# A nanobody against a phosphoribosyltransferase domain-containing protein

The starting design was a 113-residue nanobody that sat across helices, strands and loops of its target, a phosphoribosyltransferase domain-containing protein.

Target: MEKHFLDEETLIQDAFRLGVKILESGFRPTFIVGLWRGGSSVGIYVQECLQTLGVKTDHISLRTSYKGQPAYQSMVNNPEDIRVHGTQYLVENLNADDGLLIVDDVFSSGQNISAVLQRLKKHLKCNLPTDIRIATLYQKPSMNQTDFGPDYYLHETDDWLVFPYELTGLSIEEIAQHKPHVSPLLVHDLVETAPEA

Starting design: DVQLVESGGGLVQPGGSLRLSCAASESIARSLTMAWYRQGPGEQRELVAVIRFFDFTTYADSVKGRFTISRDNAKNMVYLLMSNLRPEDTAVYYCNRGPNDPWGQGTQVTVSS

Predicted complex (target, then binder):
């Protein structure tokens, strides 16, 4: 599985293209949810594109969390252990005639979106927007664990995507090669002892 | 340009059955919500049946127990099985992801004795 490094300029341009694709479909969202982390970044550009083209939206970022770090993958089987933060604003402000746009950088398993949808369905009931759409830059259909997918996307891939804001899981050599402006920032002249316990 | 096509309408006697089909692109067919609407002569378009994420379905009271919405993601199809049809079910039927998308041409269902 080969890593595909995305540069920031390409990501920004693609996020604006995603915004145009949404507009051209005829969908006029009234509310945008950006899923932390990449969905918040992509969502900013999508919202800016839509607002510039005359579509005004409200917005919020949501995140998911699990009890205990080692349970990430196993917690897919225990939805009660998935917390979705920030939904209160949506519960208070959404109604059935709203158009809700959920934004992420990549649709892979879809489990974070599934958790958000479960929470919204439970709490909004008859106020749940009748028109909910998903927009991502990428999707990985082979990894999809849901019965739905993104309504809007630009690319499909099976590659390991490395987004511009990602450093975790990269070697020092990979950072130097693909993120040359970041690499010098990580090598600071600090008075240090052995790594912390 | 054409993202979805409704079909399967026709003339049917009261008590009869029809299956409407909506052929759509993969992204439309696998949307979080797909719905059937109808518009009778001189009437406003009304929601008939909805299939949502997790295969949750809802129906208008006037069709509950008689109509069934379903979808087949492998074929990118959404269906409306209509049973025990009545004259008041006469309408043009439309499928759509939601009210903000452009409408297709629909498919005419006529129930007459």
């Amino acid at each position: 599985m080969e890593k595909h490094f995305l540069d920031e300029e390409t990501l920004i341009q693609d996020a604006f293209r995603l915004g145009v694709k949404i507009l051209e479909s005829g969908f006029r969202p009234t509310f945008i949810v950006g899923l932390w982390r990449g969905g918040s970044s992509v969502g900013i550009y999508v919202q800016e594109c839509l607002q510039t083209l005359g579509v005004k939206t409200d917005h919020i970022s949501l995140r998911t969390s699990y009890k205990g770090q080692p349970a990430y993958q196993s917690m897919v089987n225990n939805p009660e252990d998935i917390r979705v933060h920030g939904t209160q604003y949506l519960v208070e402000n959404l109604n059935a005639d709203d158009g809700l746009l959920i934004v992420d950088d990549v649709f892979s398993s879809g489990q974070n979106i599934s958790a958000v949808l479960q929470r919204l369905k439970k709490h909004l009931k008859c106020n749940l927007p009748t028109d909910i759409r998903i927009a991502t830059l990428y999707q990985k259909p082979s990894m999809n664990q849901t019965d739905f997918g993104p309504d809007y996307y630009l690319h499909e891939t099976d590659d390991w995507l490395v987004f511009p804001y990602e450093l975790t899981g990269l070697s020092i050599e990979e950072i130097a090669q693909h993120k040359p402006h970041v690499s010098p920032l990580l090598v600071h002249d600090l008075v240090e002892t052995a790594p912390e316990a | 340009d054409v993202q979805l096509v409704e079909s399967g309408g026709g003339l049917v006697q009261p008590g009869g059955s029809l299956r409407l089909s909506c052929a759509a692109s993969e992204s439309i067919a696998r949307s979080l919500t797909m719905a059937w609407y109808r518009q009778g002569p001189g009437e406003q378009r009304e929601l008939v049946a909805v299939i949502r994420f997790f295969d949750f379905t809802t129906y208008a009271d006037s069709v509950k127990g008689r109509f069934t919405i379903s979808r087949d993601n492998a074929k990118n199809m959404v269906y409306l099985l209509m049973s025990n049809l009545r004259p008041e079910d006469t309408a043009v039927y439309y499928c759509n992801r939601g009210p903000n998308d452009p409408w297709g041409q629909g498919t005419q269902v006529t129930v007459s004795s």

The binder's L32, F53 and F54 covered a largely hydrophobic patch around target L117, while its R97 and D101 formed salt bridges with target D151 and R133. Numbering is sequential along each chain, not by antibody convention. Every structure and effect on binding described here came from computation, not experiment.

## 1. P to Y at position 99

The binder's P99, in CDR3, had no steady contact with the target. Compared with the parent, the best design so far, the predicted outcome for tyrosine was a large loss. No reliable pose emerged, and the contacts did not explain the result.

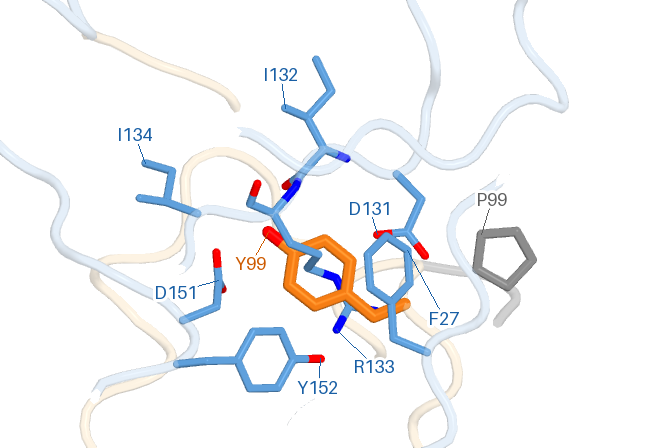
P to Y at position 99 near target D131 and R133, with the old side chain gray, the new orange and target residues blue. Here and below, any dashes link polar atoms that lie close in one sampled model; the discussion ignores those that don't recur across predictions.

## 2. F to P at position 53

F53 in CDR2 rested against target L117, L128 and I132. Introduced here, proline severely compromised predicted affinity. The variant could not be placed confidently; proline probably both removed hydrophobic surface and constrained the loop.

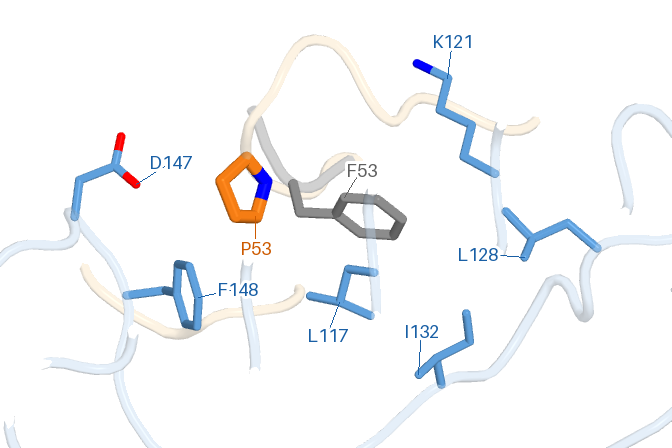
F to P at position 53, with target L117, L128 and I132.

## 3. L to W at position 32

L32 in CDR1 nestled among target L117, I132, I134 and F148. The tryptophan variant was predicted to bind far worse. Its position was uncertain, but the double ring was probably too bulky for this site.

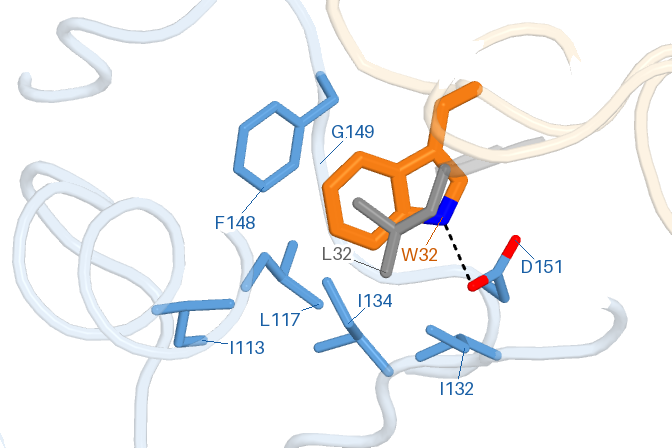
L to W at position 32, with target I132, I134 and F148.

## 4. F to L at position 54

F54 in CDR2 lay on the target's helical residues S114, L117 and Q118. For predicted binding, leucine was strongly detrimental. No dependable complex resulted. Hydrophobicity alone seemed insufficient, perhaps because a flat ring covered more of the helix.

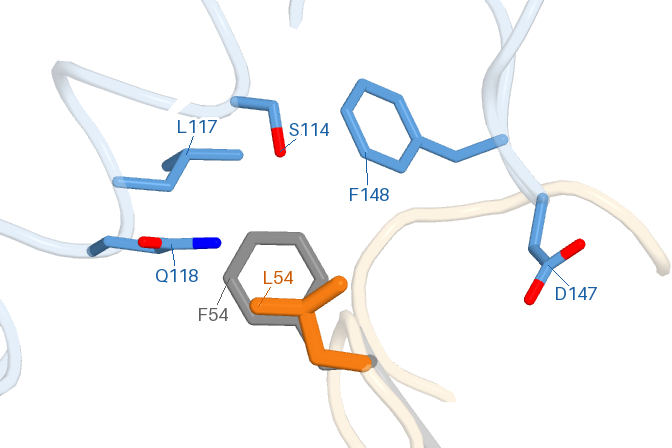
F to L at position 54, with target S114, L117 and Q118.

## 5. R to W at position 97

R97 in CDR3 paired with target D151, close to the like charge of target R133. The swap to tryptophan led to a loss of predicted affinity. The new contacts were unresolved, but losing the salt bridge may have outweighed any relief from repulsion.

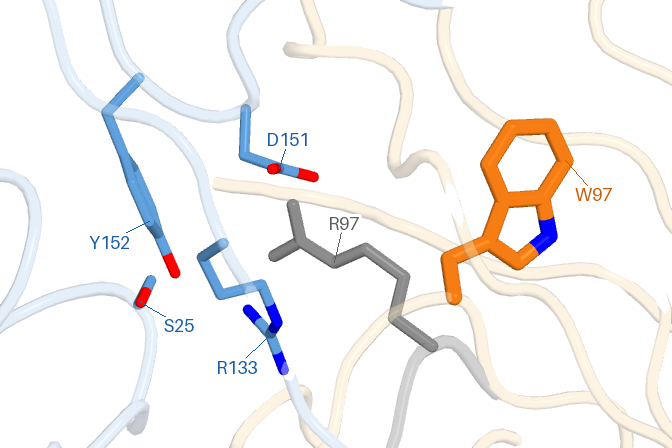
R to W at position 97, with target R133 and D151.

## 6. S to Y at position 27

S27 in CDR1 only grazed target P150, D151 and Y153. The predicted outcome for tyrosine was about even, and the parent was retained. The new ring leaned on target Y153 and gained a hydrogen bond to it, suggesting that extra contact at this edge was worth little.

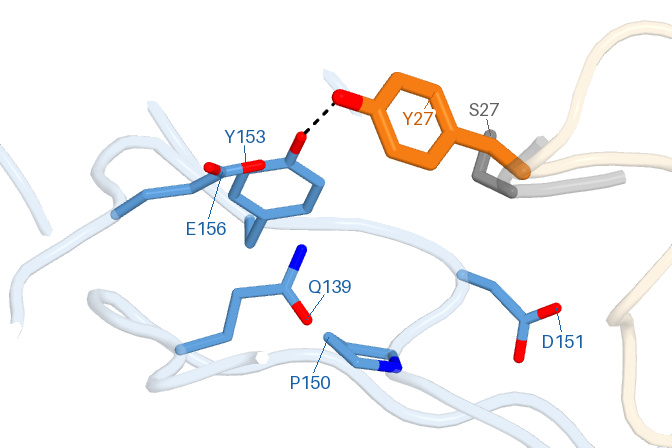
S to Y at position 27, with target P150 and Y153.

## 7. Swaps at positions 27, 32, 54 and 97

This variant combined S to H at position 27, L to W at 32, F to N at 54 and R to Q at 97. The old residues spanned the interface edge, the hydrophobic patch and the bridge to target D151. Together, the swaps greatly compromised predicted affinity, leaving no trustworthy pose. Tryptophan at 32 had been damaging alone, though its share here could not be separated.

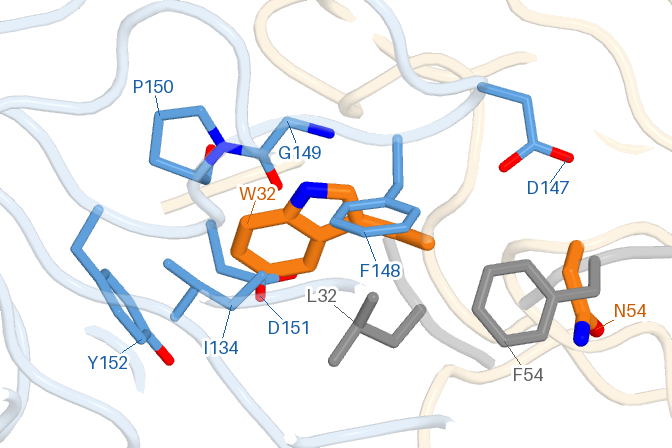
L to W at position 32 and F to N at 54, with target I134 and F148.

## 8. R to S at position 30

R30 in CDR1 touched target D147 and hydrogen-bonded to the backbone of target T146 and G149. With serine, the interface was predicted to bind worse. Its geometry remained unsettled; serine was plausibly too short to reach along this target loop.

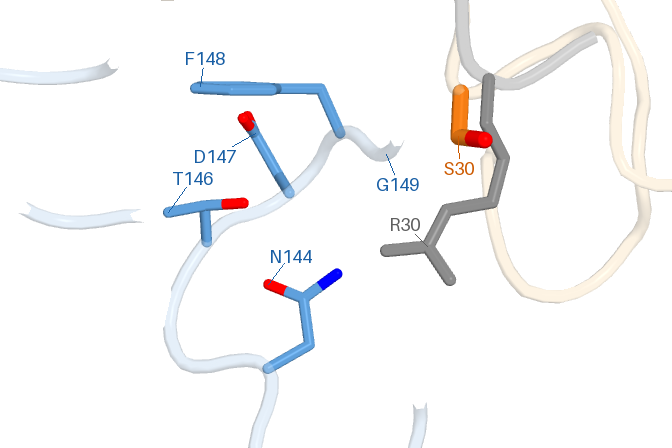
R to S at position 30, with target T146, D147 and G149.

## 9. Swaps at positions 27, 31, 53 and 97

The swaps were S to D at position 27, S to A at 31, F to N at 53 and R to Y at 97. Binder F53 had covered the hydrophobic patch, while S27 brushed target D151, S31 hydrogen-bonded to it and R97 paired with its charge. For modelled binding, the combination was highly detrimental. No clear pose was found, possibly because polar and hydrophobic anchors disappeared together.

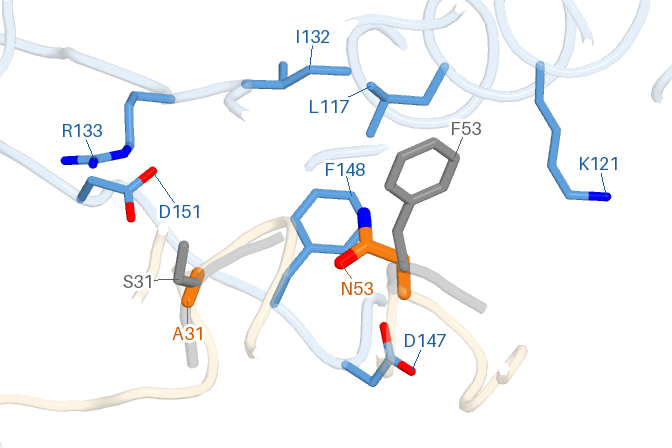
F to N at position 53 and S to A at 31, with target L117, I132 and D151.

## 10. P to R at position 99

Binder P99 had no lasting partner on the target. The swap to arginine brought a gain in predicted affinity, and this variant became the parent. Arginine made no steady contact either, so direct contacts could not explain why it differed from tyrosine.

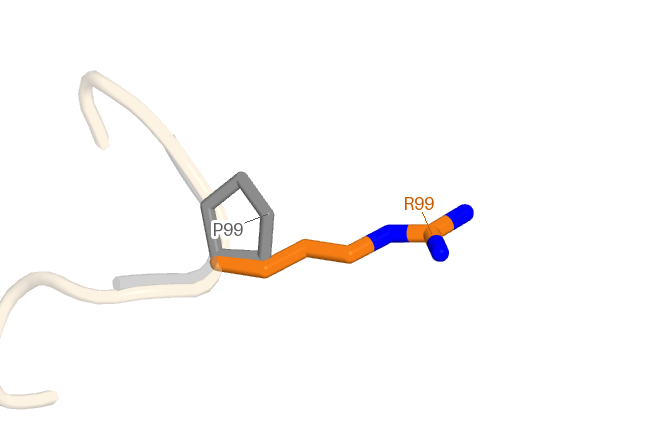
P to R at position 99, with no target residue close enough to draw.

## 11. L to M at position 32

In the new parent, L32 still met target L117, I132, I134 and F148. The predicted outcome for methionine was a loss. It kept those partners and added a backbone hydrogen bond to target D151, but binder R52 lost its bond to target T130, and binder D55 approached the like-charged target D147. The longer side chain may have shifted how CDR2 sat.

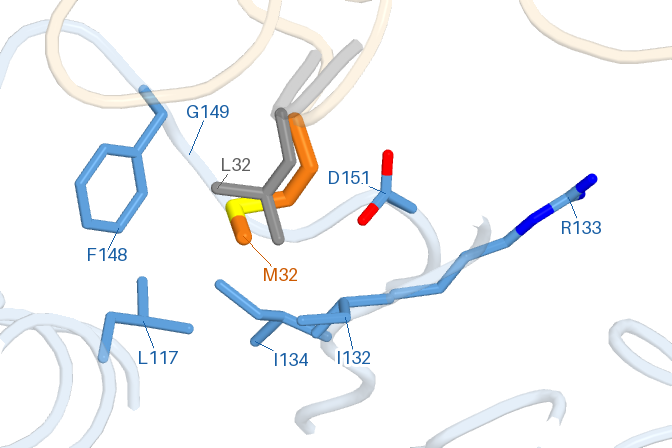
L to M at position 32, with target L117, I132 and F148.

## 12. R to L at position 97

In this parent, R97 only brushed target D151. Introducing leucine sharply reduced predicted affinity, and the binder's placement became uncertain. So faint a contact hardly explained the drop, although longer-range attraction to the aspartate may have mattered.

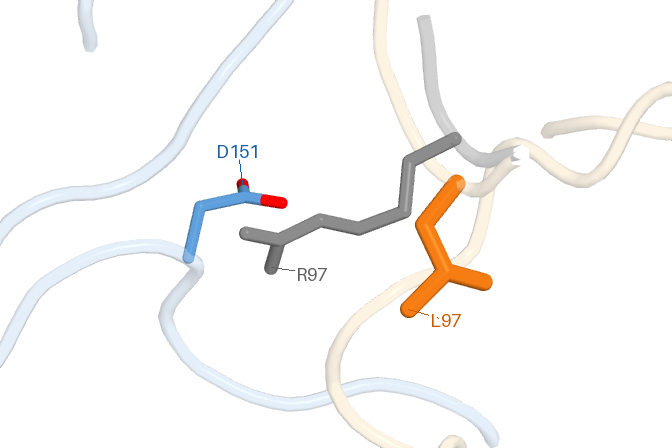
R to L at position 97, with target D151.

## 13. R to N at position 30

Binder R30 now lay against target F148, still bonded to the backbone of target T146 and G149. The asparagine variant was expected to bind far worse. It yielded no convincing pose; like serine, asparagine lacked the length and positive charge that this loop appeared to favor.

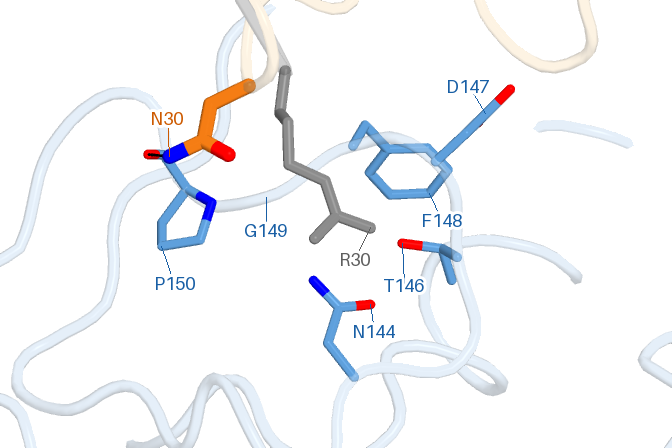
R to N at position 30, with target T146, F148 and G149.

## 14. R to F at position 52

R52 in CDR2 touched target T130 and hydrogen-bonded to the backbone there and at P129. For predicted binding, phenylalanine was strongly beneficial, and it joined R99 in the parent. The ring settled against target L128 and T130, while binder T33 gained contacts with target T130 and I132. Binder R30 and N73 lost hydrogen bonds to the target's T146–G149 loop. Extending the hydrophobic contact probably more than repaid those losses.

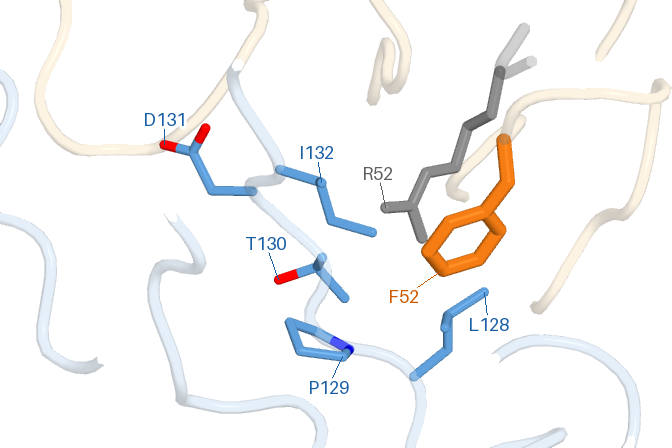
R to F at position 52, with target L128, P129 and T130.

## 15. Swaps at positions 31, 32, 97 and 98

This variant carried S to D at position 31, L to D at 32, R to T at 97 and G to N at 98. Binder L32 had occupied the hydrophobic patch, R97 had bridged to target D151, and S31 and G98 had made glancing contacts. Predicted affinity fell steeply, and no pose was credible. Burying a charge and placing acids near target D151 were plausible causes, though no swap was isolated.

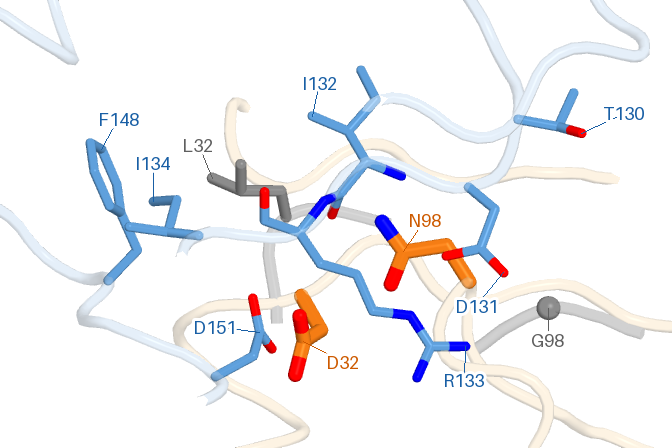
G to N at position 98 and L to D at 32, with target I132, R133 and D151.

## 16. Swaps at positions 30, 33, 34 and 100

R to K at position 30, T to Q at 33 and M to L at 34, all in CDR1, accompanied N to T at 100 in CDR3. Binder R30 had touched target F148, T33 target T130 and I132, and N100 target F27; M34 had no steady partner. The predicted outcome against the parent was a gain, and all were kept.

Binder K30 stayed on target F148 and regained the backbone bond to G149. Binder Q33 hydrogen-bonded to target D131 and the I132 backbone, while binder T100 bonded to the backbone of target G26. L34 in the binder remained unengaged. Glutamine's longer reach may have helped, but the gain belonged to the group.

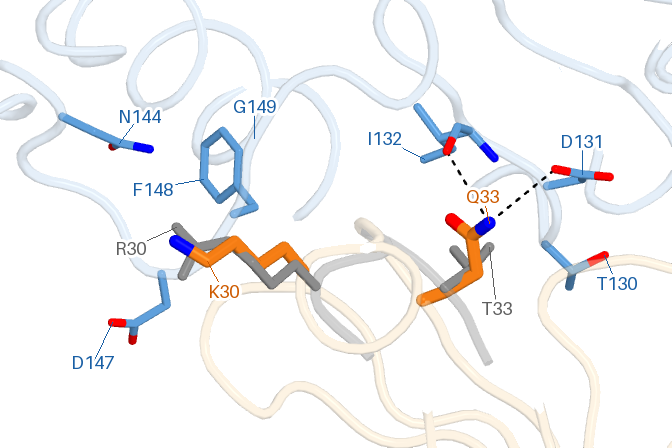
T to Q at position 33 and R to K at 30, with target D131, I132 and F148.

## What the target favored

The best design carried K30, Q33, L34, F52, R99 and T100. It had a confidently modelled interface and was predicted to bind far better than the start.

Final design: DVQLVESGGGLVQPGGSLRLSCAASESIAKSLQLAWYRQGPGEQRELVAVIFFFDFTTYADSVKGRFTISRDNAKNMVYLLMSNLRPEDTAVYYCNRGRTDPWGQGTQVTVSS

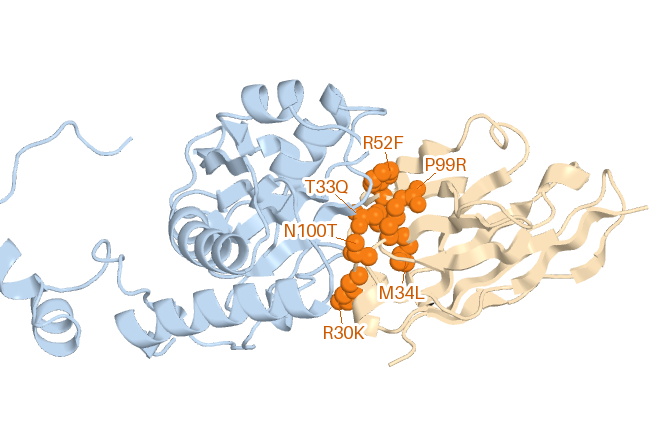
The final complex, with the target pale blue, the binder pale orange and side chains changed from the start as orange spheres.

The predictions favored a hydrophobic center, with leucine at binder position 32 and phenylalanines at 52, 53 and 54 covering the surface around target L117, L128 and I132. Around it, they favored a long, positive side chain at binder position 30, arginine at 97 near target D151 and, for unclear reasons, arginine at 99. Hydrogen-bonding residues at 33 and 100 were supported only as part of a group.

They argued against replacing leucine at 32, removing the rings at 53 or 54, short neutral residues at 30, uncharged residues at 97 and tyrosine at 99.